Engineer: The target is the UTP18 small subunit processome component from Percomorphaceae, possibly a single domain: QMKKCLHANSARPSEDKLTTVQFHPSAQVVMTAGMDRSISLFQLQVDGKTNPKIQSIHLERFPVHKARFSLDGETVIATSLRNKMFYLYDMMEGRVVPVHSVR

The starting antibody Fv is: VH: EVQLLQSGAELVRPGALVKLSCKASGFRKPFFYIHWVKQRPEQGLEWFGWIRLGNGQTIYDPKFQGKASITADTSSNTAYLQLSSLTSEDTAVYYCAGNHILRPAIQYWGQGTSVTVSS VL: DVLMTQTPLSLPVSLGDQASISCRSSQSLLNDFGINLLEWYLQKPGQSPKLLIYKASNRASGVPDRFSGSGSGTDFTLKISRVEAEDLGVYYCFQSLYTIQTFGGGTKLEIK

Predicted structure:
Amino acid sequence: QMKKCLHANSARPSEDKLTTVQFHPSAQVVMTAGMDRSISLFQLQVDGKTNPKIQSIHLERFPVHKARFSLDGETVIATSLRNKMFYLYDMMEGRVVPVHSVR
Amino acid sequence: EVQLLQSGAELVRPGALVKLSCKASGFRKPFFYIHWVKQRPEQGLEWFGWIRLGNGQTIYDPKFQGKASITADTSSNTAYLQLSSLTSEDTAVYYCAGNHILRPAIQYWGQGTSVTVSS
Amino acid sequence: DVLMTQTPLSLPVSLGDQASISCRSSQSLLNDFGINLLEWYLQKPGQSPKLLIYKASNRASGVPDRFSGSGSGTDFTLKISRVEAEDLGVYYCFQSLYTIQTFGGGTKLEIK
């Protein structure tokens, strides 16, 4: 139902499955991520009609299962069901860092 | 190392128009707001609004929307404040100030530009 | 518009005194994540404002630990444990939660 409401309430052209819609903890920003292998940040608007994109990043061969802001809101942690590593996206520096687990 | 450098003092006549500049350096463009703040002599700080340098999007305090126009030149990383129909009420120091979008607190301040409206 | 009311308007002190400045907002500054979007600035004579405190209680980089912020919702306090000469000037609270952002009226910290 939430995915159906997000699809119906969104004028976005992408029909790809979103796995994350998360508001930033302090800034007027919302993040989306999903199976199109993208993490996108949008500026929330006063009227709520359009949320202009701030930035989008593409993660090669990494359909995003979950993404979340860190507590300070300056990093995104992204995971995929198709990959055991995860990504850290440092939004302050603009760096995307792969992190490999010890397994 | 974000730095905000403002244009020099202005002495102008009532009814005139003035355009102030604020050149930013040391920042990441799509994530940076420039705010404009007014301070009349011996008075407090008044927030006018902000502009996002990456796309020129603005928000204004409605009290200033007919008086002030905030613009930016993305190629030169310069924000502008244009004040029209100047009166003695516009005599003030005007600050530009800035923050990264993900850190809502305004952290960086220009040195201020003095505008004097005199007949 | 969110009204930000500071008291006192003027605070005369002797060097070494403790100082306390109040800021009250007409609407809650606590967001849905439990974060108060309230800042404190100091404007020293002849200078631009400088950020002291963000998120109600966090000191900005380089700010001495004699400065502390507290409070939540609509009532906030800035305390200076031992006033030094370089602390003199005008203190402003500021809210960054709402679309139209607003400063308090200022509190002048000055020598008795």

How does it sit?

Analyst: All structures and binding effects here are computed, not measured. Numbering is sequential along each chain; antibody residues are marked heavy or light, and the rest are the target's. Heavy CDR-H1 and CDR-H2 cover strand residues Leu41, Gln43 and Ile54. CDR-H3 lies against Met91 and Met92 and forms a salt bridge with Glu74. Light CDR-L1 follows Phe23 to Ser26, while CDR-L3 reaches Val46.

Engineer: How does changing heavy asparagine 55 to aspartate and heavy arginine 103 to glycine affect affinity?

Analyst: It probably lowers it. Heavy Arg103 pairs with Glu74 and rests on Met92, and glycine has no side chain for either job, a likely cost. Heavy Asp55 also loses a faint contact with Pro52. The starting design remains the current lead.

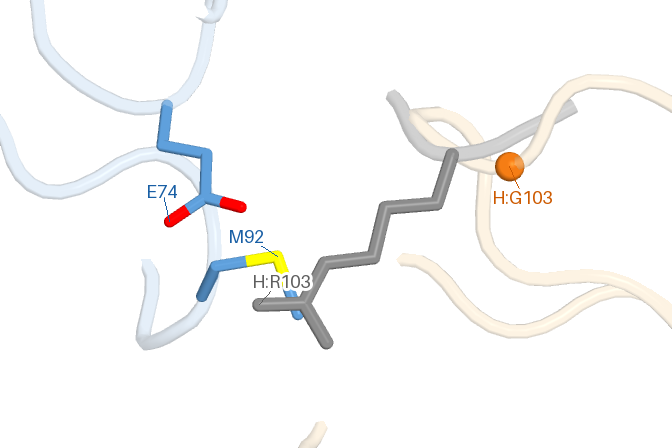
Heavy arginine 103 to glycine near Glu74 and Met92, with old side chains gray, new ones orange and target residues blue. Each close-up shows one of several predicted models, with close polar atoms joined by dashes; the description keeps to bonds found in a majority of the models.

Engineer: Are light leucine 37 to phenylalanine and light threonine 99 to serine expected to increase affinity?

Analyst: Yes, an increase is expected, and this becomes the current lead. Light Thr99 rests on Val46, whereas serine hydrogen-bonds to Asp47 through both side chain and backbone. Light Phe37 meets Gln28 where leucine meets Ser26, and heavy His100 gains a bond to the Met92 backbone. Either replacement could be responsible.

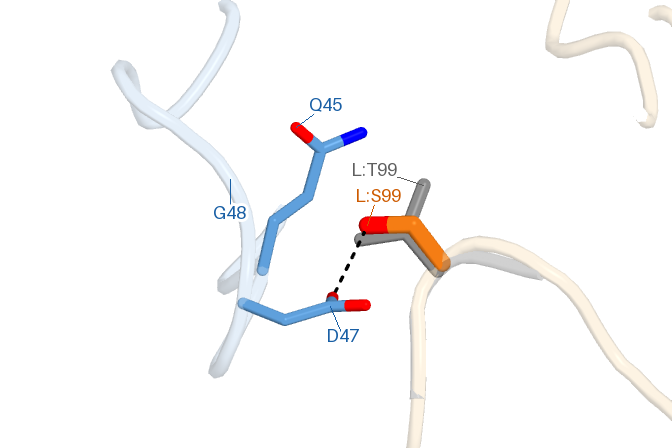
Light threonine 99 to serine near Gln45, Asp47 and Gly48, with the old binder overlaid on the new pose.

Engineer: Do heavy phenylalanine 31 to valine and heavy isoleucine 101 to proline make it stick better?

Analyst: No, predicted binding worsens. Heavy Phe31 covers a hydrophobic patch of Leu41, Ile54, Tyr89 and Met91; the smaller valine contacts only Gln55. Heavy Pro101 keeps Ile54 but loses Val29. Reduced nonpolar packing is the likely cause.

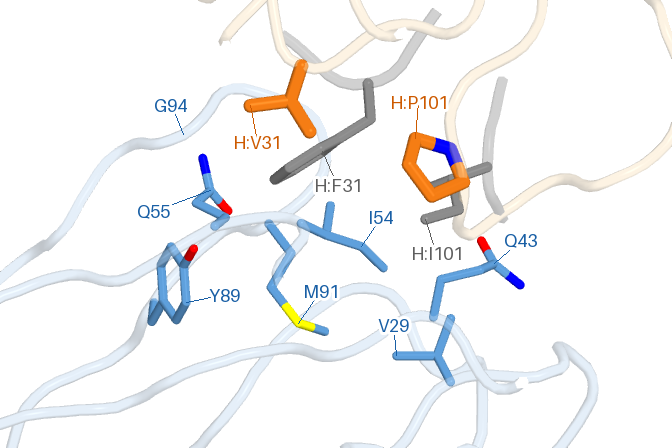
Heavy phenylalanine 31 to valine and isoleucine 101 to proline near Val29, Ile54, Tyr89 and Met91.

Engineer: Tell me plainly whether heavy arginine 52 to valine with light tyrosine 98 to phenylalanine helps or harms.

Analyst: Neither, really, by prediction, so the current lead stays. Heavy Val52 retains Ile54 but loses arginine's hydrogen bond to Gln43, perhaps offset by new bonds from heavy Asn55 to the target backbone. Light Phe98 still lies against Val46 and Asp47, suggesting the hydroxyl is dispensable.

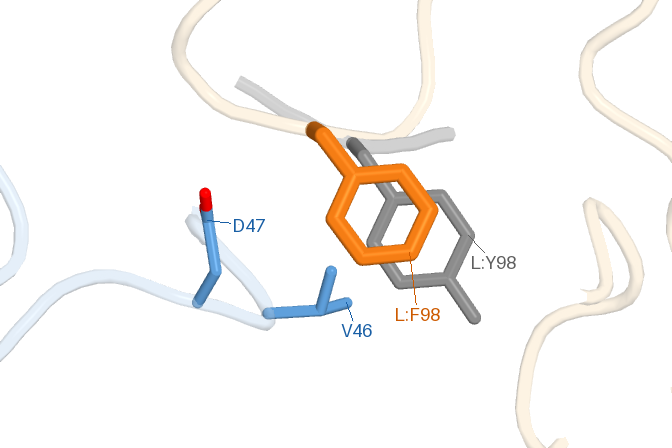
Light tyrosine 98 to phenylalanine beside Val46 and Asp47.

Engineer: What do heavy arginine 103 to tyrosine and light phenylalanine 37 to leucine do to affinity?

Analyst: They probably lower it. Heavy Tyr103 keeps Met92, but replaces the Glu74 salt bridge with a neutral hydrogen bond. Light Leu37 still reaches Gln28, with a smaller side chain. Losing the charge or the ring could explain it.

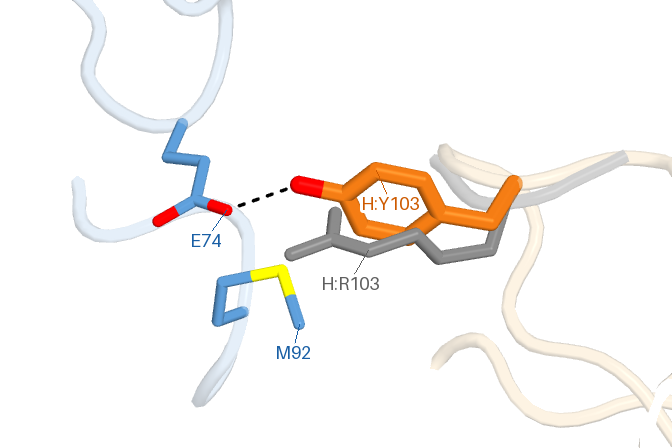
Heavy arginine 103 to tyrosine beside Glu74 and Met92.

Engineer: Should heavy glutamine 57 to asparagine, again with light phenylalanine 37 to leucine, increase affinity?

Analyst: No; a large decrease is expected. The shorter heavy Asn57 only grazes Pro52, which glutamine packs against, and heavy His100 loses its Met92 bond. Light Leu37 keeps Gln28. These modest changes do not fully explain the drop.

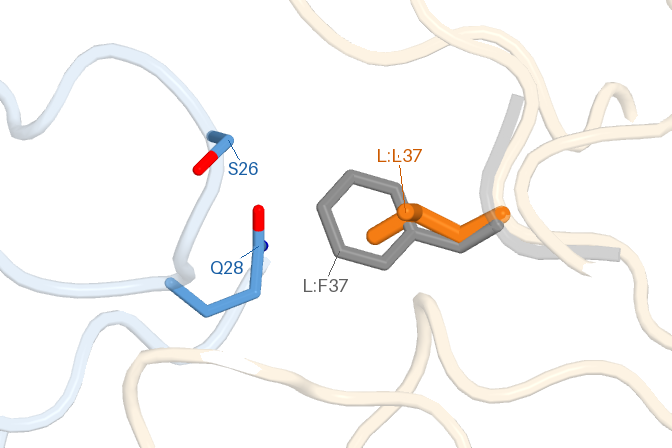
Light phenylalanine 37 to leucine near Ser26 and Gln28.

Engineer: Does heavy proline 104 to arginine, also with light phenylalanine 37 to leucine, improve binding?

Analyst: No, predicted binding is far worse. In the current lead, heavy Pro104 sits against Ala27 and light Phe37 against Gln28. The variant has no reliable placement, so its contacts are unknown. Exchanging a compact, rigid proline for a long, charged residue may disturb CDR-H3.

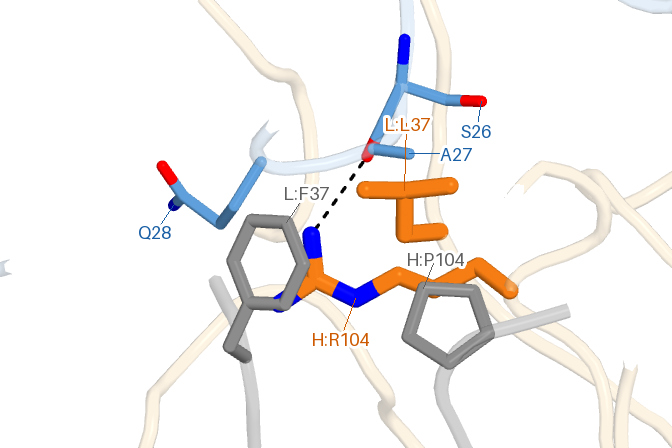
Heavy proline 104 to arginine and light phenylalanine 37 to leucine near Ser26, Ala27 and Gln28.

Engineer: Does heavy arginine 28 to lysine with heavy isoleucine 106 to leucine help or harm?

Analyst: Neither, in the predictions. Heavy Lys28 stays against Glu93 but loses arginine's salt bridge there and its Met92 contact, so those seem nonessential. Heavy position 106 stays off the target with either residue. The current lead is unchanged.

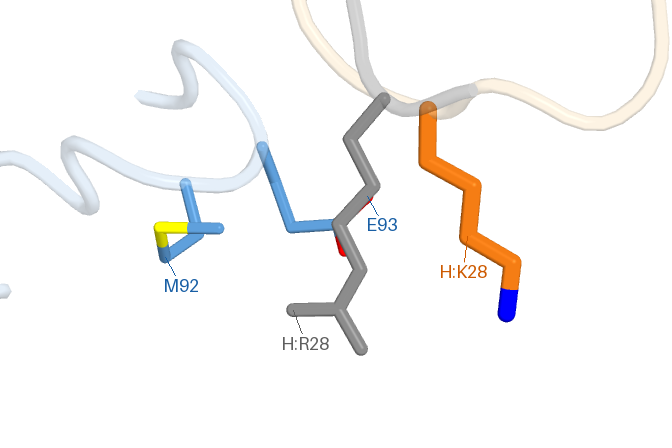
Heavy arginine 28 to lysine near Met92 and Glu93.

Engineer: How do heavy arginine 28 to valine and heavy phenylalanine 31 to glutamate change affinity?

Analyst: They probably lower it sharply. Heavy Val28 loses Met92 and Glu93, and heavy Glu31 merely brushes Ile54. Burying a carboxylate against a hydrophobic patch is costly, which may explain its withdrawal, though both replacements could contribute.

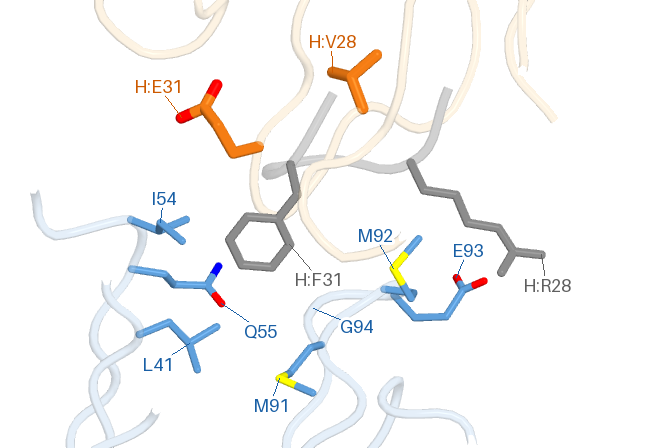
Heavy phenylalanine 31 to glutamate and arginine 28 to valine near Leu41, Ile54, Met91, Met92 and Glu93.

Engineer: Is an increase expected from heavy proline 30 to serine and heavy leucine 102 to asparagine?

Analyst: No; little change is expected, and neither is kept. Heavy Ser30 hydrogen-bonds to the Met91 and Met92 backbone, where proline only skims nearby residues. Heavy Asn102 keeps both methionines and trades His24 for a bond to Glu74. Losses elsewhere, including heavy Phe31 on Tyr89, may cancel the gains.

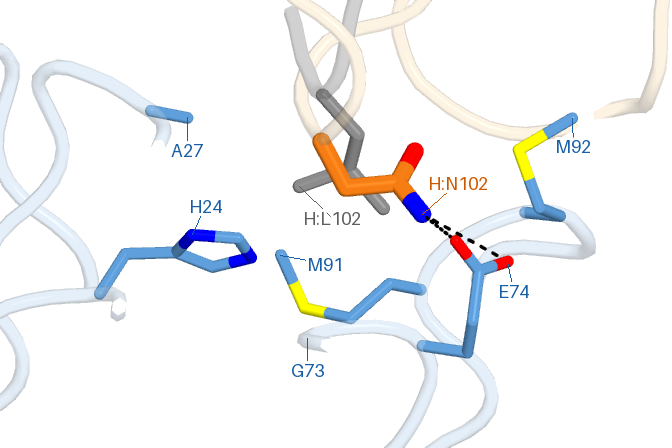
Heavy leucine 102 to asparagine near His24, Glu74, Met91 and Met92.

Engineer: Does it stick better with heavy asparagine 55 to isoleucine and heavy isoleucine 59 to leucine?

Analyst: No, modelled binding is worse. Both CDR-H2 positions remain marginal, heavy 55 near Ile54 and heavy 59 near Gln45. Heavy Arg52 switches from Gln43 to the Ile54 backbone and heavy His100 loses its Met92 bond, but such shifts also occur without penalty, leaving the cause unclear.

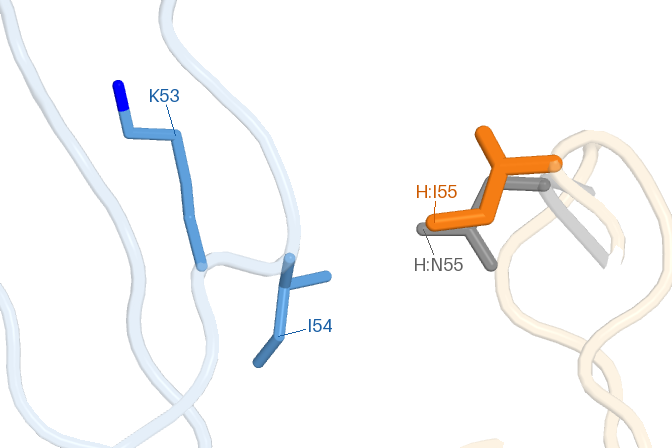
Heavy asparagine 55 to isoleucine beside Lys53 and Ile54.

Engineer: Plainly, do light asparagine 31 to serine and light isoleucine 35 to histidine help or harm?

Analyst: Neither, as computed, so the current lead stands. Light Ser31 loses asparagine's hydrogen bond to Gln28. Light His35 bonds to the Pro25 backbone instead of resting on Ser26, and light Lys55 gains a bond to the Ser26 backbone. It looks like an even trade.

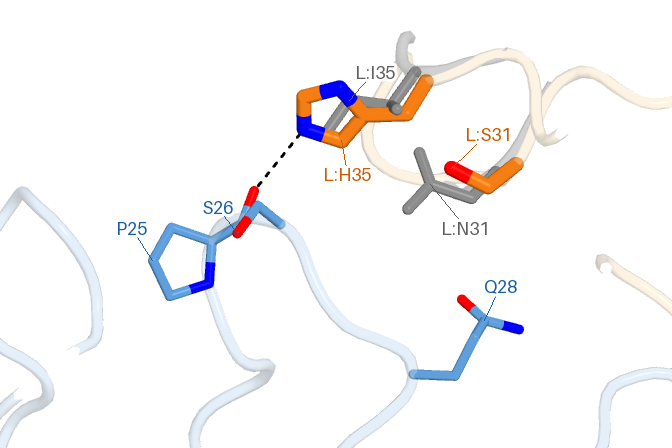
Light isoleucine 35 to histidine and asparagine 31 to serine near Pro25, Ser26 and Gln28.

Engineer: How does affinity respond to heavy leucine 102 to isoleucine and light isoleucine 100 to tryptophan?

Analyst: It probably falls. Heavy Ile102 keeps His24 and both methionines and adds Glu74. Light position 100 goes from no steady contact to grazing Asp47, and heavy Arg52 loses Gln43. The bulky tryptophan might crowd neighboring loops, but the contacts give no clear explanation.

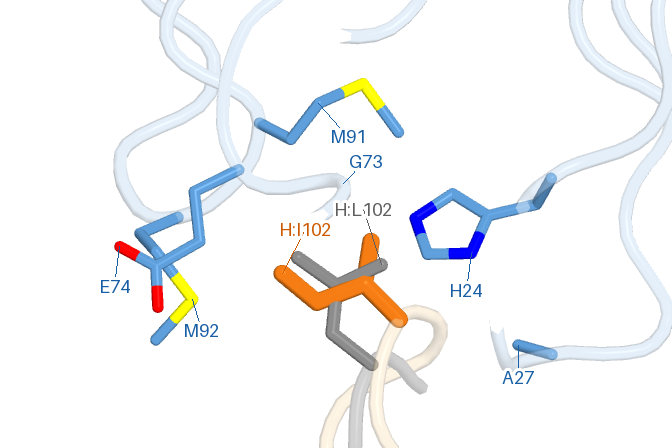
Heavy leucine 102 to isoleucine near His24, Glu74, Met91 and Met92.

Engineer: Are heavy leucine 102 to tyrosine and light phenylalanine 33 to valine expected to raise affinity?

Analyst: No; it is expected to stay about level, and neither is kept. Heavy Tyr102 retains Met91, leaves His24 and Met92 for Val29 and Ile54, and hydrogen-bonds to Gln55. Heavy Ile101 loses Val29, so packing seems redistributed. Light Val33 keeps the ring's contact with Phe23.

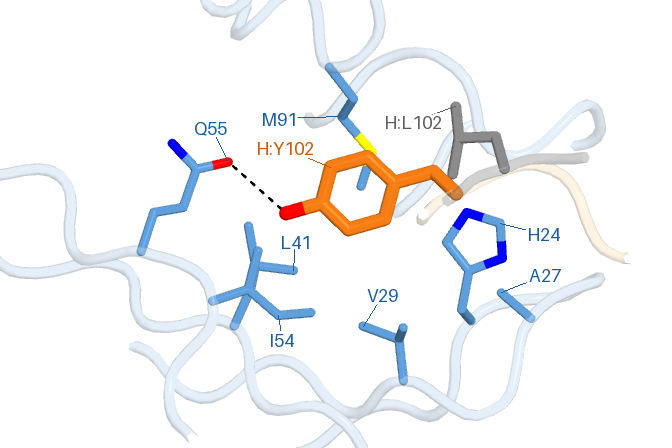
Heavy leucine 102 to tyrosine near Val29, Ile54, Gln55 and Met91.

Engineer: Do light aspartate 32 to isoleucine and light leucine 97 to phenylalanine make it stick better?

Analyst: Yes, predicted binding improves, making this the current lead. Light Phe97 keeps Val46 and trades packing on Gln28 for a hydrogen bond from its own backbone, while light Asn31 loses its Gln28 bond. Heavy Tyr33 and heavy Trp50 now pack against Gln43, and light Phe33 against Pro25, suggesting a closer fit. Neither residue at light 32 makes steady contact, but an indirect contribution is possible.

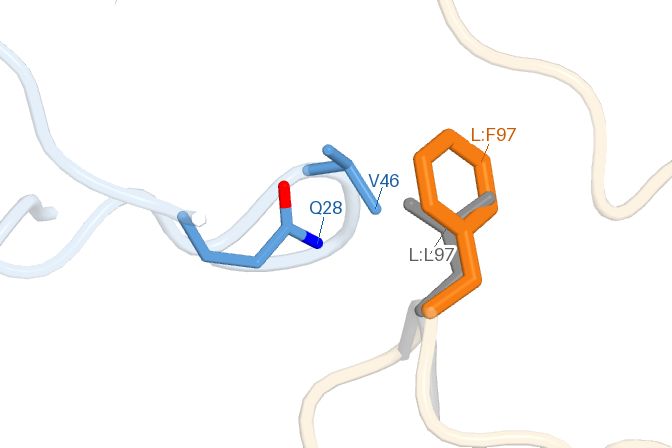
Light leucine 97 to phenylalanine beside Gln28 and Val46.

Engineer: Does heavy phenylalanine 31 to glutamine with heavy glutamine 57 to asparagine help or harm?

Analyst: It harms predicted binding greatly. Polar heavy Gln31 loses Ile54 and only skims Gln55, Tyr89 and Met91, all of which the ring covers. Heavy Asn57 again loosens from Pro52. Both losses plausibly matter.

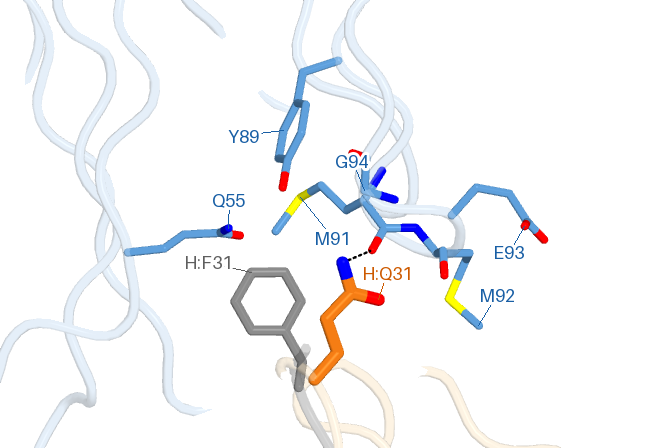
Heavy phenylalanine 31 to glutamine near Gln55, Tyr89 and Met91, with the old binder overlaid on the new pose.

Engineer: Which design is best overall?

Analyst: The current lead, with light Ile32, Phe37, Phe97 and Ser99 and the original heavy chain. Its predicted binding is far better than the start's, and its interface is confidently modelled: VH: EVQLLQSGAELVRPGALVKLSCKASGFRKPFFYIHWVKQRPEQGLEWFGWIRLGNGQTIYDPKFQGKASITADTSSNTAYLQLSSLTSEDTAVYYCAGNHILRPAIQYWGQGTSVTVSS VL: DVLMTQTPLSLPVSLGDQASISCRSSQSLLNIFGINFLEWYLQKPGQSPKLLIYKASNRASGVPDRFSGSGSGTDFTLKISRVEAEDLGVYYCFQSFYSIQTFGGGTKLEIK

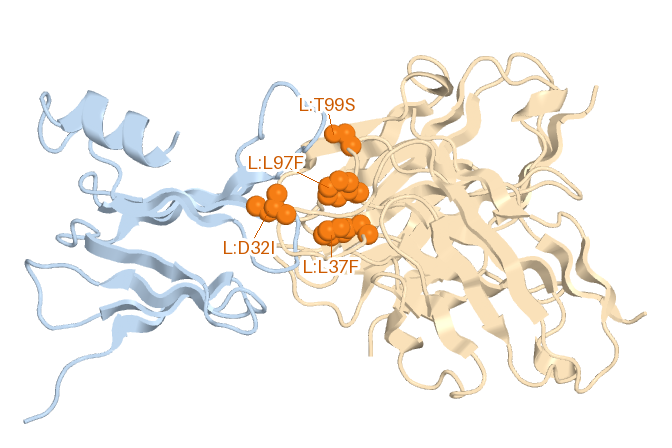
The final complex, with the target pale blue, the binder pale orange and side chains differing from the start as orange spheres.

Engineer: What does this target want from a binder?

Analyst: Replacements come in pairs, so individual roles are inferred. The predictions favor an aromatic ring at heavy 31 over Ile54, Tyr89 and Met91, arginine at heavy 103 for Glu74, glutamine's reach at heavy 57 for Pro52, and isoleucine and proline at heavy 101 and 104 for Val29 and Ala27. In the light chain they favor phenylalanines at 37 and 97 around Gln28 and Val46, serine at 99 bonding to Asp47, and possibly isoleucine at 32.

Heavy 28 appears to accept lysine, heavy 52 valine, and heavy 102 asparagine or tyrosine, without net gain. The predictions argue against small, polar or acidic residues at heavy 31, removing the charge at heavy 103, shortening heavy 57, arginine at heavy 104, and returning light 37 to leucine.